# Fitting a minibinder to a bacterial SCP2 domain

The binder covers a mostly helical patch on an SCP2 domain-containing protein from a Deltaproteobacteria bacterium. On this surface, leucine and valine side chains lie among charged ones. All structures and binding outcomes here are computed rather than measured.

Target sequence: MAEALVFPSQAWCEAAARALLADEQVQLALSEFGPVTSGIVVTRGDGLPSDFCLLARLRPPADAQLEFPDDEDELEELEPDYIAWAPHSLCKELLSAALAGARPDPLRAILERKVRLRGDLERLVKHAGRHRGAGLEAIRTVPTRFHGE

Starting binder sequence: MTEEEIEELWEELRQLQKINEKVFAELDEAEENGSPEYESLKEKAKYVIELMMDVIKALREAQ

Computed backbone of the complex, before any changes:
């Protein structure tokens, strides 16, 4: 039985990236979106003692390079195309729903200002809509636990 | 759906996004100042978001 990985962590992100890149629908979505560098900040709270920063360099058809900046300033210096700031409690809610078989929609969280986004939202809406839900089966294969479990 | 109709939906989404920005700025100010209009602004924000989600759904189905 595989050991559960803590969300968020380097190990979790690496396992998730491997699972997603093996998924056919994710590969199609990436090829249509094109090369992108995405930054994510899971902001501290709800059991997470400090912000967790991730930068993902995604190059179709099947390449992802992950970096884990020490803080938000270092992430911004890498000049990602997108940065999303999401509270840890919200990330847990969305991920838990996905793990349970639901299809959460992070765009609503962005519109409600629960997730702050810097980047081209119109491009994201255009390309994410065709492949909404891509990767959910892959994410469900990642053995996941949260801080404080 | 024609390309012209799809572009109209994109323009509607862009206009709704401007309204969203304005409504949330007003909501933030009302919260900071303890304004009695806070609750009505919350309802306006919910309505604007539902309109935006409707347009996004239409755009998703057209693609």
């Amino acid at each position: 039985m595989a050991e559960a990985l803590v969300f968020p962590s380097q190990a979790w992100c690496e396992a998730a990236a491997r699972a997603l890149l093996a998924d056919e629908q994710v590969q199609l979505a990436l090829s249509e979106f094109g090369p992108v560098t995405s930054g994510i900040v899971v902001t501290r709270g709800d059991g997470l003692p400090s912000d967790f920063c991730l930068l993902a360099r995604l190059r179709p058809p099947a390449d992802a390079q992950l970096e884990f900046p020490d803080d938000e300033d270092e992430l911004e210096e890498l000049e990602p195309d997108y940065i999303a700031w999401a509270p840890h409690s919200l990330c847990k809610e969305l991920l838990s729903a996905a793990l349970a078989g639901a299809r959460p929609d992070p765009l609503r969280a962005i519109l409600e200002r629960k997730v702050r986004l810097r980047g081209d939202l119109e491009r994201l809406v255009k390309h994410a809509g065709r492949h909404r839900g891509a990767g959910l089966e892959a994410i469900r294969t990642v053995p996941t636990r949260f801080h404080g479990e | 759906m024609t390309e012209e109709e799809i572009e109209e939906l994109w323009e509607e989404l862009r206009q709704l996004q401007k309204i969203n920005e304005k409504v949330f700025a007003e909501l933030d100010e009302a919260e900071e100042n303890g304004s009695p209009e806070y609750e009505s602004l919350k309802e306006k924000a919910k309505y604007v978001i539902e309109l935006m989600m409707d347009v996004i759904k239409a755009l998703r189905e057209a693609q």

The patch includes two helical stretches of the target, Leu107 to Glu112 and Leu121 to Gly129, with Asp105 and Arg113 in nearby loops. The 63-residue binder lays two helices across it. Each trial mutates the best binder so far, called the template, and is compared with it.

## 1. Gln17 to Ile: keep or toss, binding-wise?

Either. Predicted binding is about the same. Gln17, on the binder's first helix, only grazes the target's Leu121, and isoleucine makes no steady contact at all. Little is lost and the added hydrophobic surface finds no partner, so the template keeps Gln17.

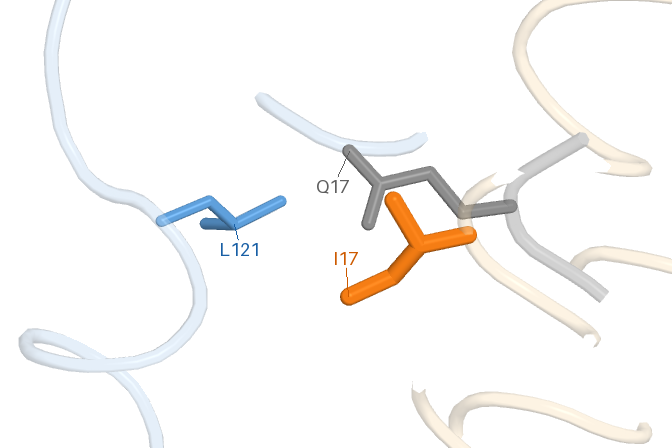
Gln17 to Ile beside the target's Leu121, with the old side chain in gray, the new one in orange and target residues in blue. These views use one predicted model apiece and draw its polar contacts as dashes; the text goes by what most predictions agree on, which may be fewer bonds.

## 2. Asn20 to Asp with Glu50 to Arg: good idea or bad idea for binding?

Bad idea; predicted binding drops sharply. In the template, Asn20 on the first helix hydrogen-bonds to the target's Arg113 and Leu111 backbone, while Glu50 on the second forms a salt bridge with the target's Arg108.

The variant has no reliable pose, so its contacts are unknown. Aspartate cannot donate a hydrogen bond as asparagine does, and Arg50 would face a like charge. Either could contribute, and neither is kept.

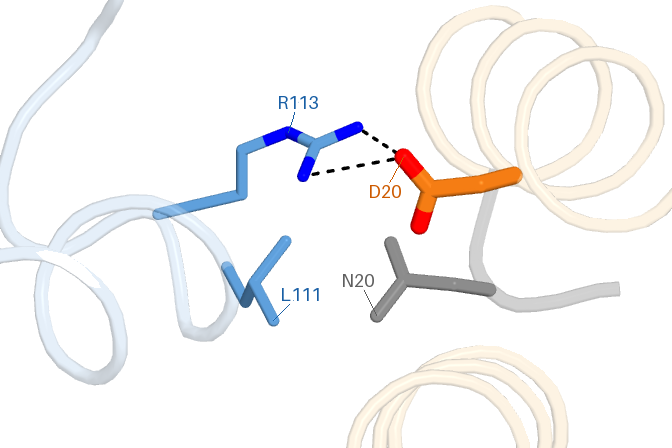
Asn20 to Asp, with the target's Leu111 and Arg113.

## 3. What does Arg60 to Lys do to the binder's affinity?

It lowers the predicted affinity. Arg60, near the end of the second helix, forms a salt bridge with the target's Asp105 and rests against Gly129, though it also lies near the like charge of Arg132. Lysine retains only the Gly129 contact, and the binder's Met53 loses its packing against the target's Arg108.

The shorter side chain apparently supplies the charge without securing a polar partner. Arg60 stays.

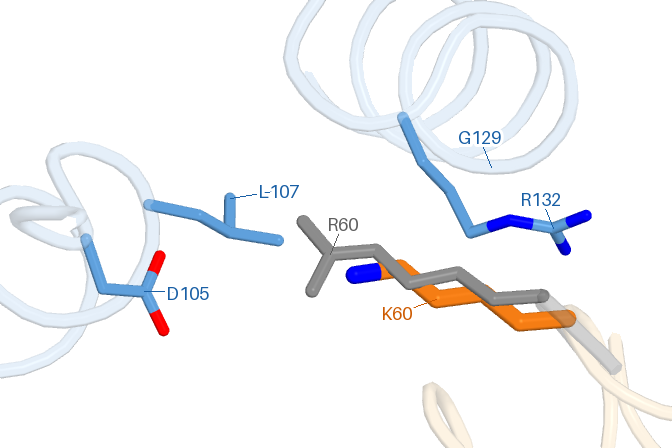
Arg60 to Lys, with the target's Asp105, Leu107, Gly129 and Arg132.

## 4. Do Gln17 to His, Ile56 to Ala, Arg60 to Ala and Gln63 to Glu compromise binding?

Yes, predicted binding is compromised, and the model cannot place the variant with confidence. The binder's Gln17 and terminal Gln63 only brush the target, at Leu121 and Lys126. Ile56, on the second helix, does more, packing against the target's Leu107 and Val125.

The alanines would remove much of that packing along with Arg60's salt bridge. They are the likelier causes, though no mutation is isolated. The template is unchanged.

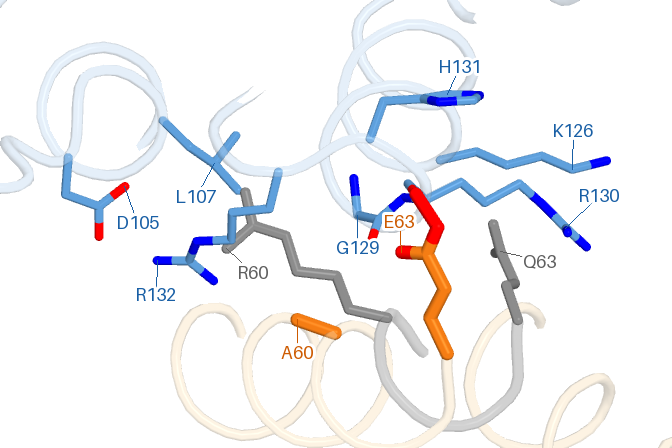
Arg60 to Ala and Gln63 to Glu, with target residues including Asp105, Lys126, Gly129 and Arg132.

## 5. Glu50 to Arg on its own: keep or toss?

Toss; predicted binding worsens, and no dependable pose emerges. The mutation replaces the acidic partner of the target's Arg108 with another positive charge, probably turning attraction into repulsion. The decline is smaller than in trial 2, which suggests that Asp20 does additional harm there.

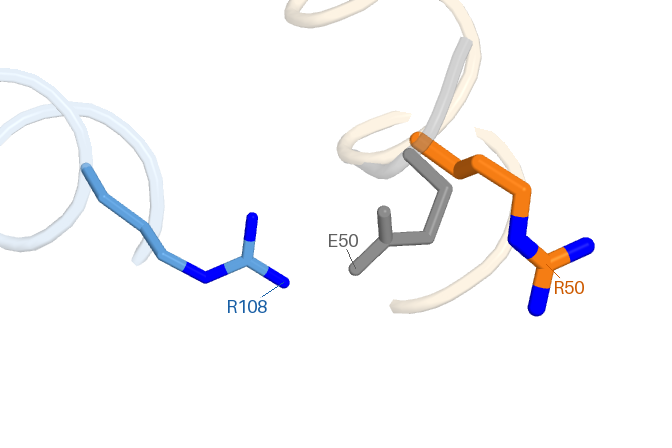
Glu50 to Arg, with the target's Arg108.

## 6. Glu21 to Asp, Met52 to Leu, Ile56 to Ser and Gln63 to His: good idea or bad idea?

Bad idea; predicted binding falls a long way, and the pose is uncertain. In the template, Glu21 on the first helix and Gln63 at the tip hardly reach the target. Met52, on the second helix, packs against the target's Leu111, and Ile56 against Leu107 and Val125.

A small, polar serine looks especially ill suited to those hydrophobic partners, but the other mutations may share the blame. None carries forward.

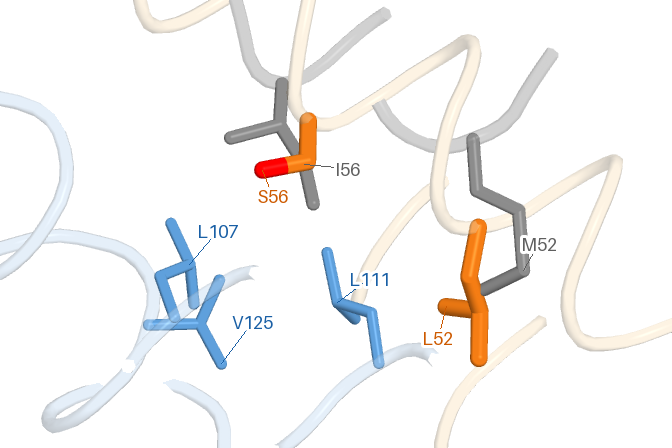
Ile56 to Ser and Met52 to Leu, with the target's Leu107, Leu111 and Val125.

## 7. What do Glu21 to Arg and Gln63 to Glu do to affinity?

They lower it in the prediction, leaving no trustworthy pose. The binder's Glu21 only skims the target's Arg113, and Gln63 only skims Lys126. Arg21 might be repelled by Arg113, but such faint contacts do not really explain the result. The template stays as it is.

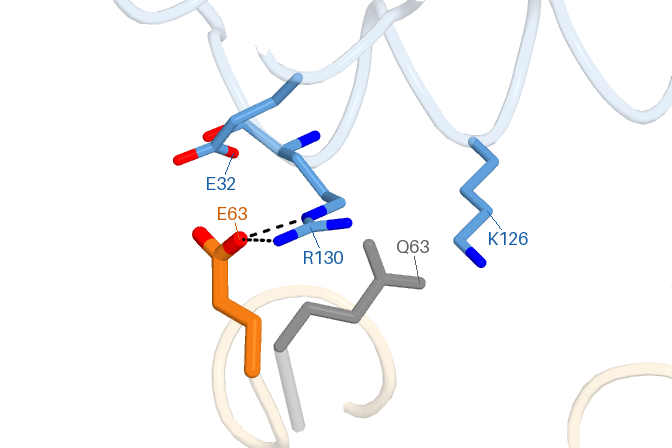
Gln63 to Glu, with the target's Glu32, Lys126 and Arg130.

## 8. Does Gln17 to Asn compromise binding?

It doesn't; it strengthens predicted binding. Glutamine grazes the target's Leu121, while the shorter asparagine lightly touches both Leu121 and Arg113. A compact polar group may fit this spot more comfortably, although the contacts offer no clear reason for the gain. Asn17 enters the template.

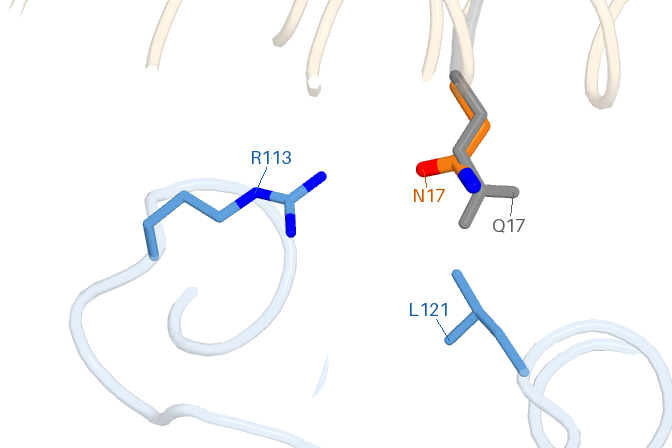
Gln17 to Asn, with the target's Arg113 and Leu121.

## 9. Leu13 to Phe: keep or toss, binding-wise?

Keep; predicted binding improves. Leu13, on the first helix, packs against the target's Val125 alone. Phenylalanine holds that contact and extends to Leu121 and Glu122. Its broad ring probably covers hydrophobic surface that leucine leaves open. Phe13 joins the template.

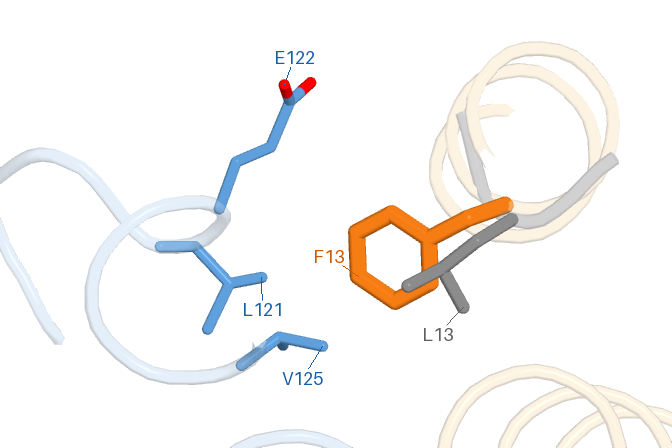
Leu13 to Phe, with the target's Leu121, Glu122 and Val125.

## 10. Lys46 to Gln: good idea or bad idea for binding?

Neither, really. Predicted binding holds steady. Lys46, on the second helix, has no lasting contact with the target, and glutamine just brushes the target's Arg108 and Glu112. The position seems too peripheral for this loss of charge to matter, and the template retains lysine.

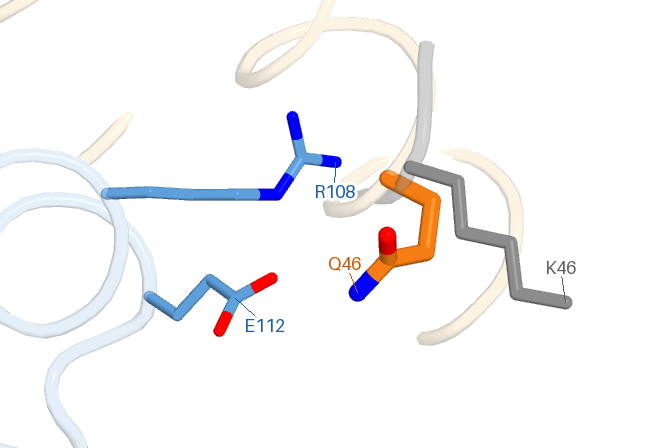
Lys46 to Gln, with the target's Arg108 and Glu112.

## 11. What do Asn20 to Arg and Lys57 to Gln do to affinity?

They raise the predicted affinity. Arg20 gives up asparagine's hydrogen bond to the target's Arg113 but keeps the one to the Leu111 backbone, and its long side chain also packs against Leu111. Position 57, on the second helix, makes no steady contact before or after.

Elsewhere, the binder's Asp28 gains a salt bridge with the target's Arg113, Arg60 re-forms its bridge with Asp105, and Gln63 hydrogen-bonds to the Lys126 backbone. The binder's Ile56 loses touch with the target's Leu107. The interface seems to resettle, so the credit cannot go to one mutation. Both enter the template.

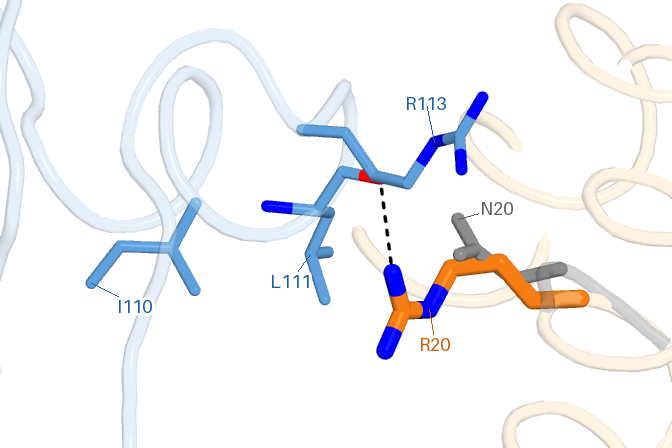
Asn20 to Arg, with the target's Ile110, Leu111 and Arg113.

## 12. Does Arg20 to Thr compromise binding?

Yes, binding is predicted to weaken. Threonine hydrogen-bonds to the target's Arg113 but loses both the backbone bond and the packing at Leu111. The binder's Ile56 regains the target's Leu107, yet Asp28 loses its salt bridge, Met53 its packing on the target's Leu111, and Gln63 its backbone bond.

Asparagine and arginine both reach the Leu111 backbone, and threonine may simply be too short. Arg20 remains.

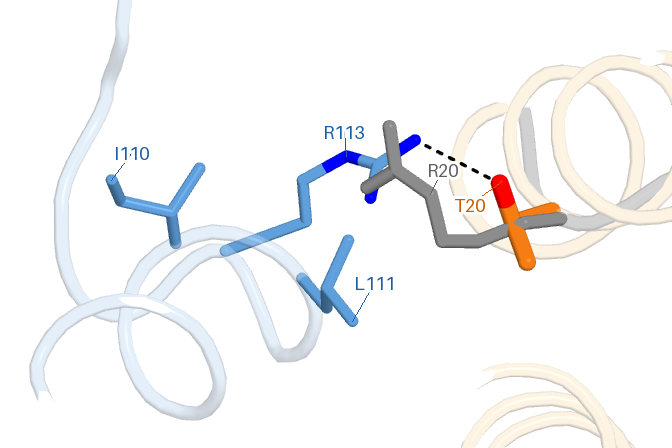
Arg20 to Thr, with the target's Ile110, Leu111 and Arg113.

## 13. Glu50 to Phe, Met52 to Phe, Arg60 to Met and Gln63 to Thr: keep or toss?

Toss; predicted binding is far worse. Phe50 loses the salt bridge to the target's Arg108 and finds no steady replacement. Phe52 packs against the target's Leu111, as methionine does. Met60 touches the target's Gly129 and Arg132 but cannot pair with Asp105. Thr63 loses both the bond to the target's Lys126 backbone and the packing against Arg130.

The combined loss of polar anchors probably outweighs what the hydrophobic side chains offer.

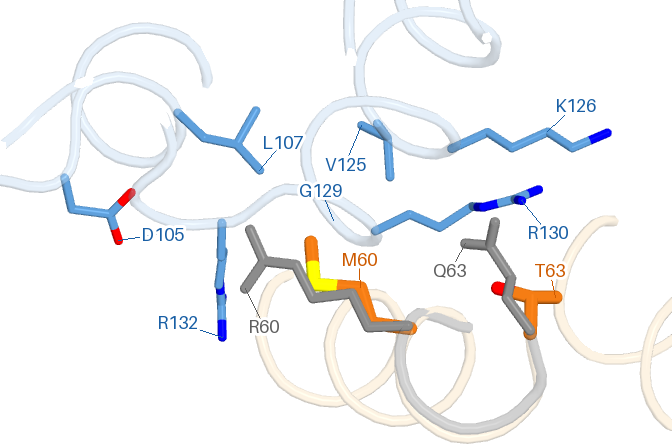
Arg60 to Met and Gln63 to Thr, with target residues including Asp105, Lys126, Gly129, Arg130 and Arg132.

## 14. Ile49 to Met: good idea or bad idea for binding?

Neither; predicted binding hardly moves. Both side chains, on the second helix, pack against the target's Leu111 and Glu112.

Around them, contacts are traded. The binder's Phe24 shifts from the target's Glu112 to Leu111, while the binder's Leu27 packs against the target's Arg113 and Glu31 forms a salt bridge with it. Arg20 loses its hold on the target's Leu111. Gains and losses appear to cancel, and Ile49 stays.

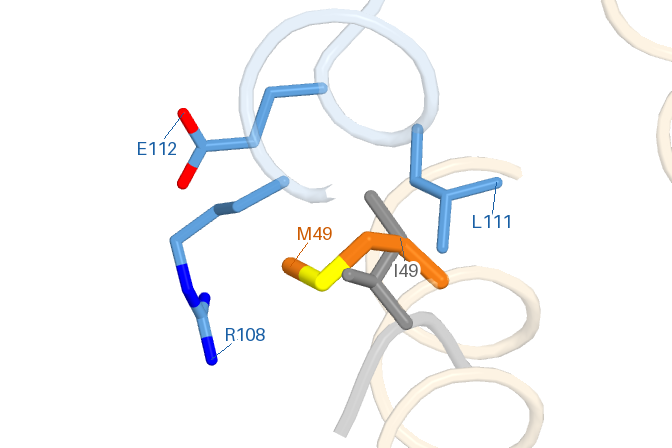
Ile49 to Met, with the target's Arg108, Leu111 and Glu112.

## 15. What do Glu21 to Leu, Lys46 to Gln, Leu59 to Ile and Arg60 to His do to affinity?

They raise it, according to the prediction. Position 21 has no steady contact either way, and Gln46 again only brushes the target's Arg108 and Glu112. On the second helix, Ile59 drops leucine's faint touch on the target's Val125.

The main change is at position 60. Histidine gives up the salt bridge with the target's Asp105, but hydrogen-bonds to the backbone of Val125 and Gly129 and packs against Ala128 and Gly129. It also removes arginine's charge from beside the target's Arg132. This makes His60 a plausible source of the gain, though it is not tested alone. All four mutations enter the template.

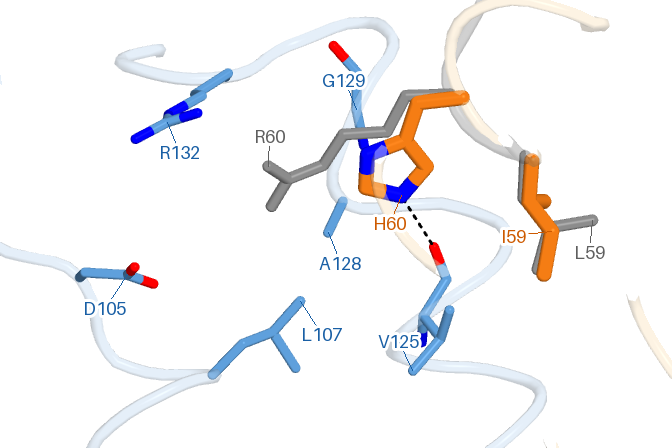
Arg60 to His and Leu59 to Ile, with target residues including Asp105, Val125, Ala128, Gly129 and Arg132.

## 16. Do Phe13 to Gln and Ile56 to Ala compromise binding?

Yes, predicted binding suffers severely, and no convincing pose is found. In the template, Phe13 covers the target's Leu121, Glu122 and Val125, while Ile56 meets Val125 from the other helix. A polar glutamine and a small alanine would likely strip hydrophobic packing from both sides at once. Their shares cannot be separated, and neither is kept.

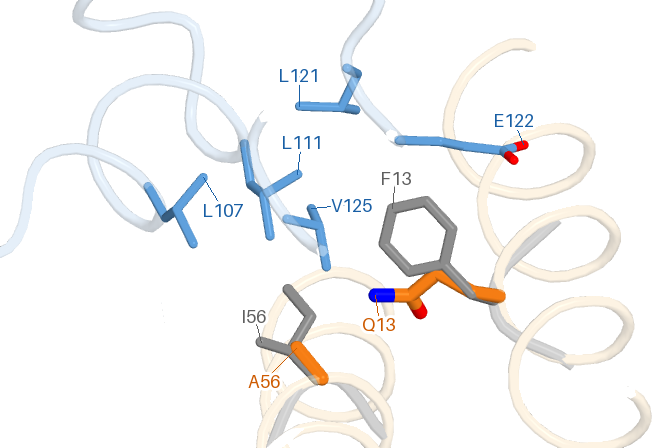
Phe13 to Gln and Ile56 to Ala, laid onto the template's pose, with the target's Leu107, Leu111, Leu121, Glu122 and Val125.

## What does this target want from a binder?

The best design comes from trial 15. It has a confidently modelled interface and is predicted to bind far better than the start. It carries Phe13, Asn17, Arg20, Leu21, Gln46, Gln57, Ile59 and His60.

Final binder sequence: MTEEEIEELWEEFRQLNKIRLKVFAELDEAEENGSPEYESLKEKAQYVIELMMDVIQAIHEAQ

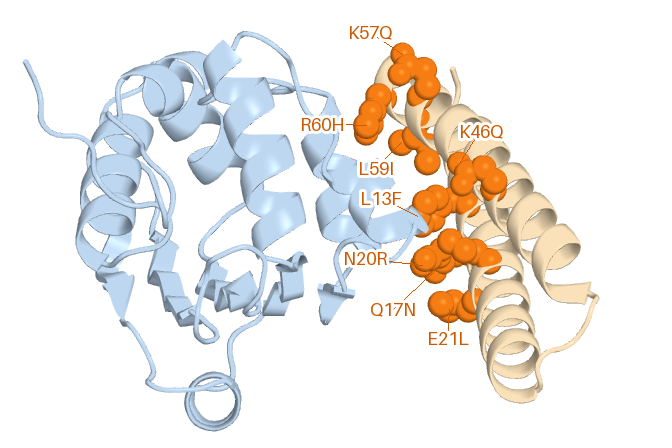
The final complex, with the target in pale blue, the binder in pale orange and side chains that differ from the start as orange spheres.

The predictions favor substantial hydrophobic side chains around the target's Val125, supplied by the binder's Trp10, Phe13 and Ile56. The target's Leu111 is a second center of packing, met by the binder's Met52 and by isoleucine or methionine at 49. Alongside it, the binder's Phe24 lies against the target's Glu112 and Arg113, and Met53 against Arg108.

Polar anchors surround this packing. The binder's Glu50, Asp28 and Arg14 pair with the target's Arg108, Arg113 and Glu122, respectively, though only Glu50 is tested by mutation. The favored design also hydrogen-bonds to the target's backbone through a long donor, arginine, at 20, a compact histidine at 60 and glutamine at 63. Asparagine is preferred at 17, for unclear reasons.

The predictions argue against arginine at 50, threonine at 20 and lysine at 60. With less certainty, since these come only in combinations, they also disfavor aspartate at 20, small or polar residues at 13 and 56, and trading polar anchors for hydrophobic bulk.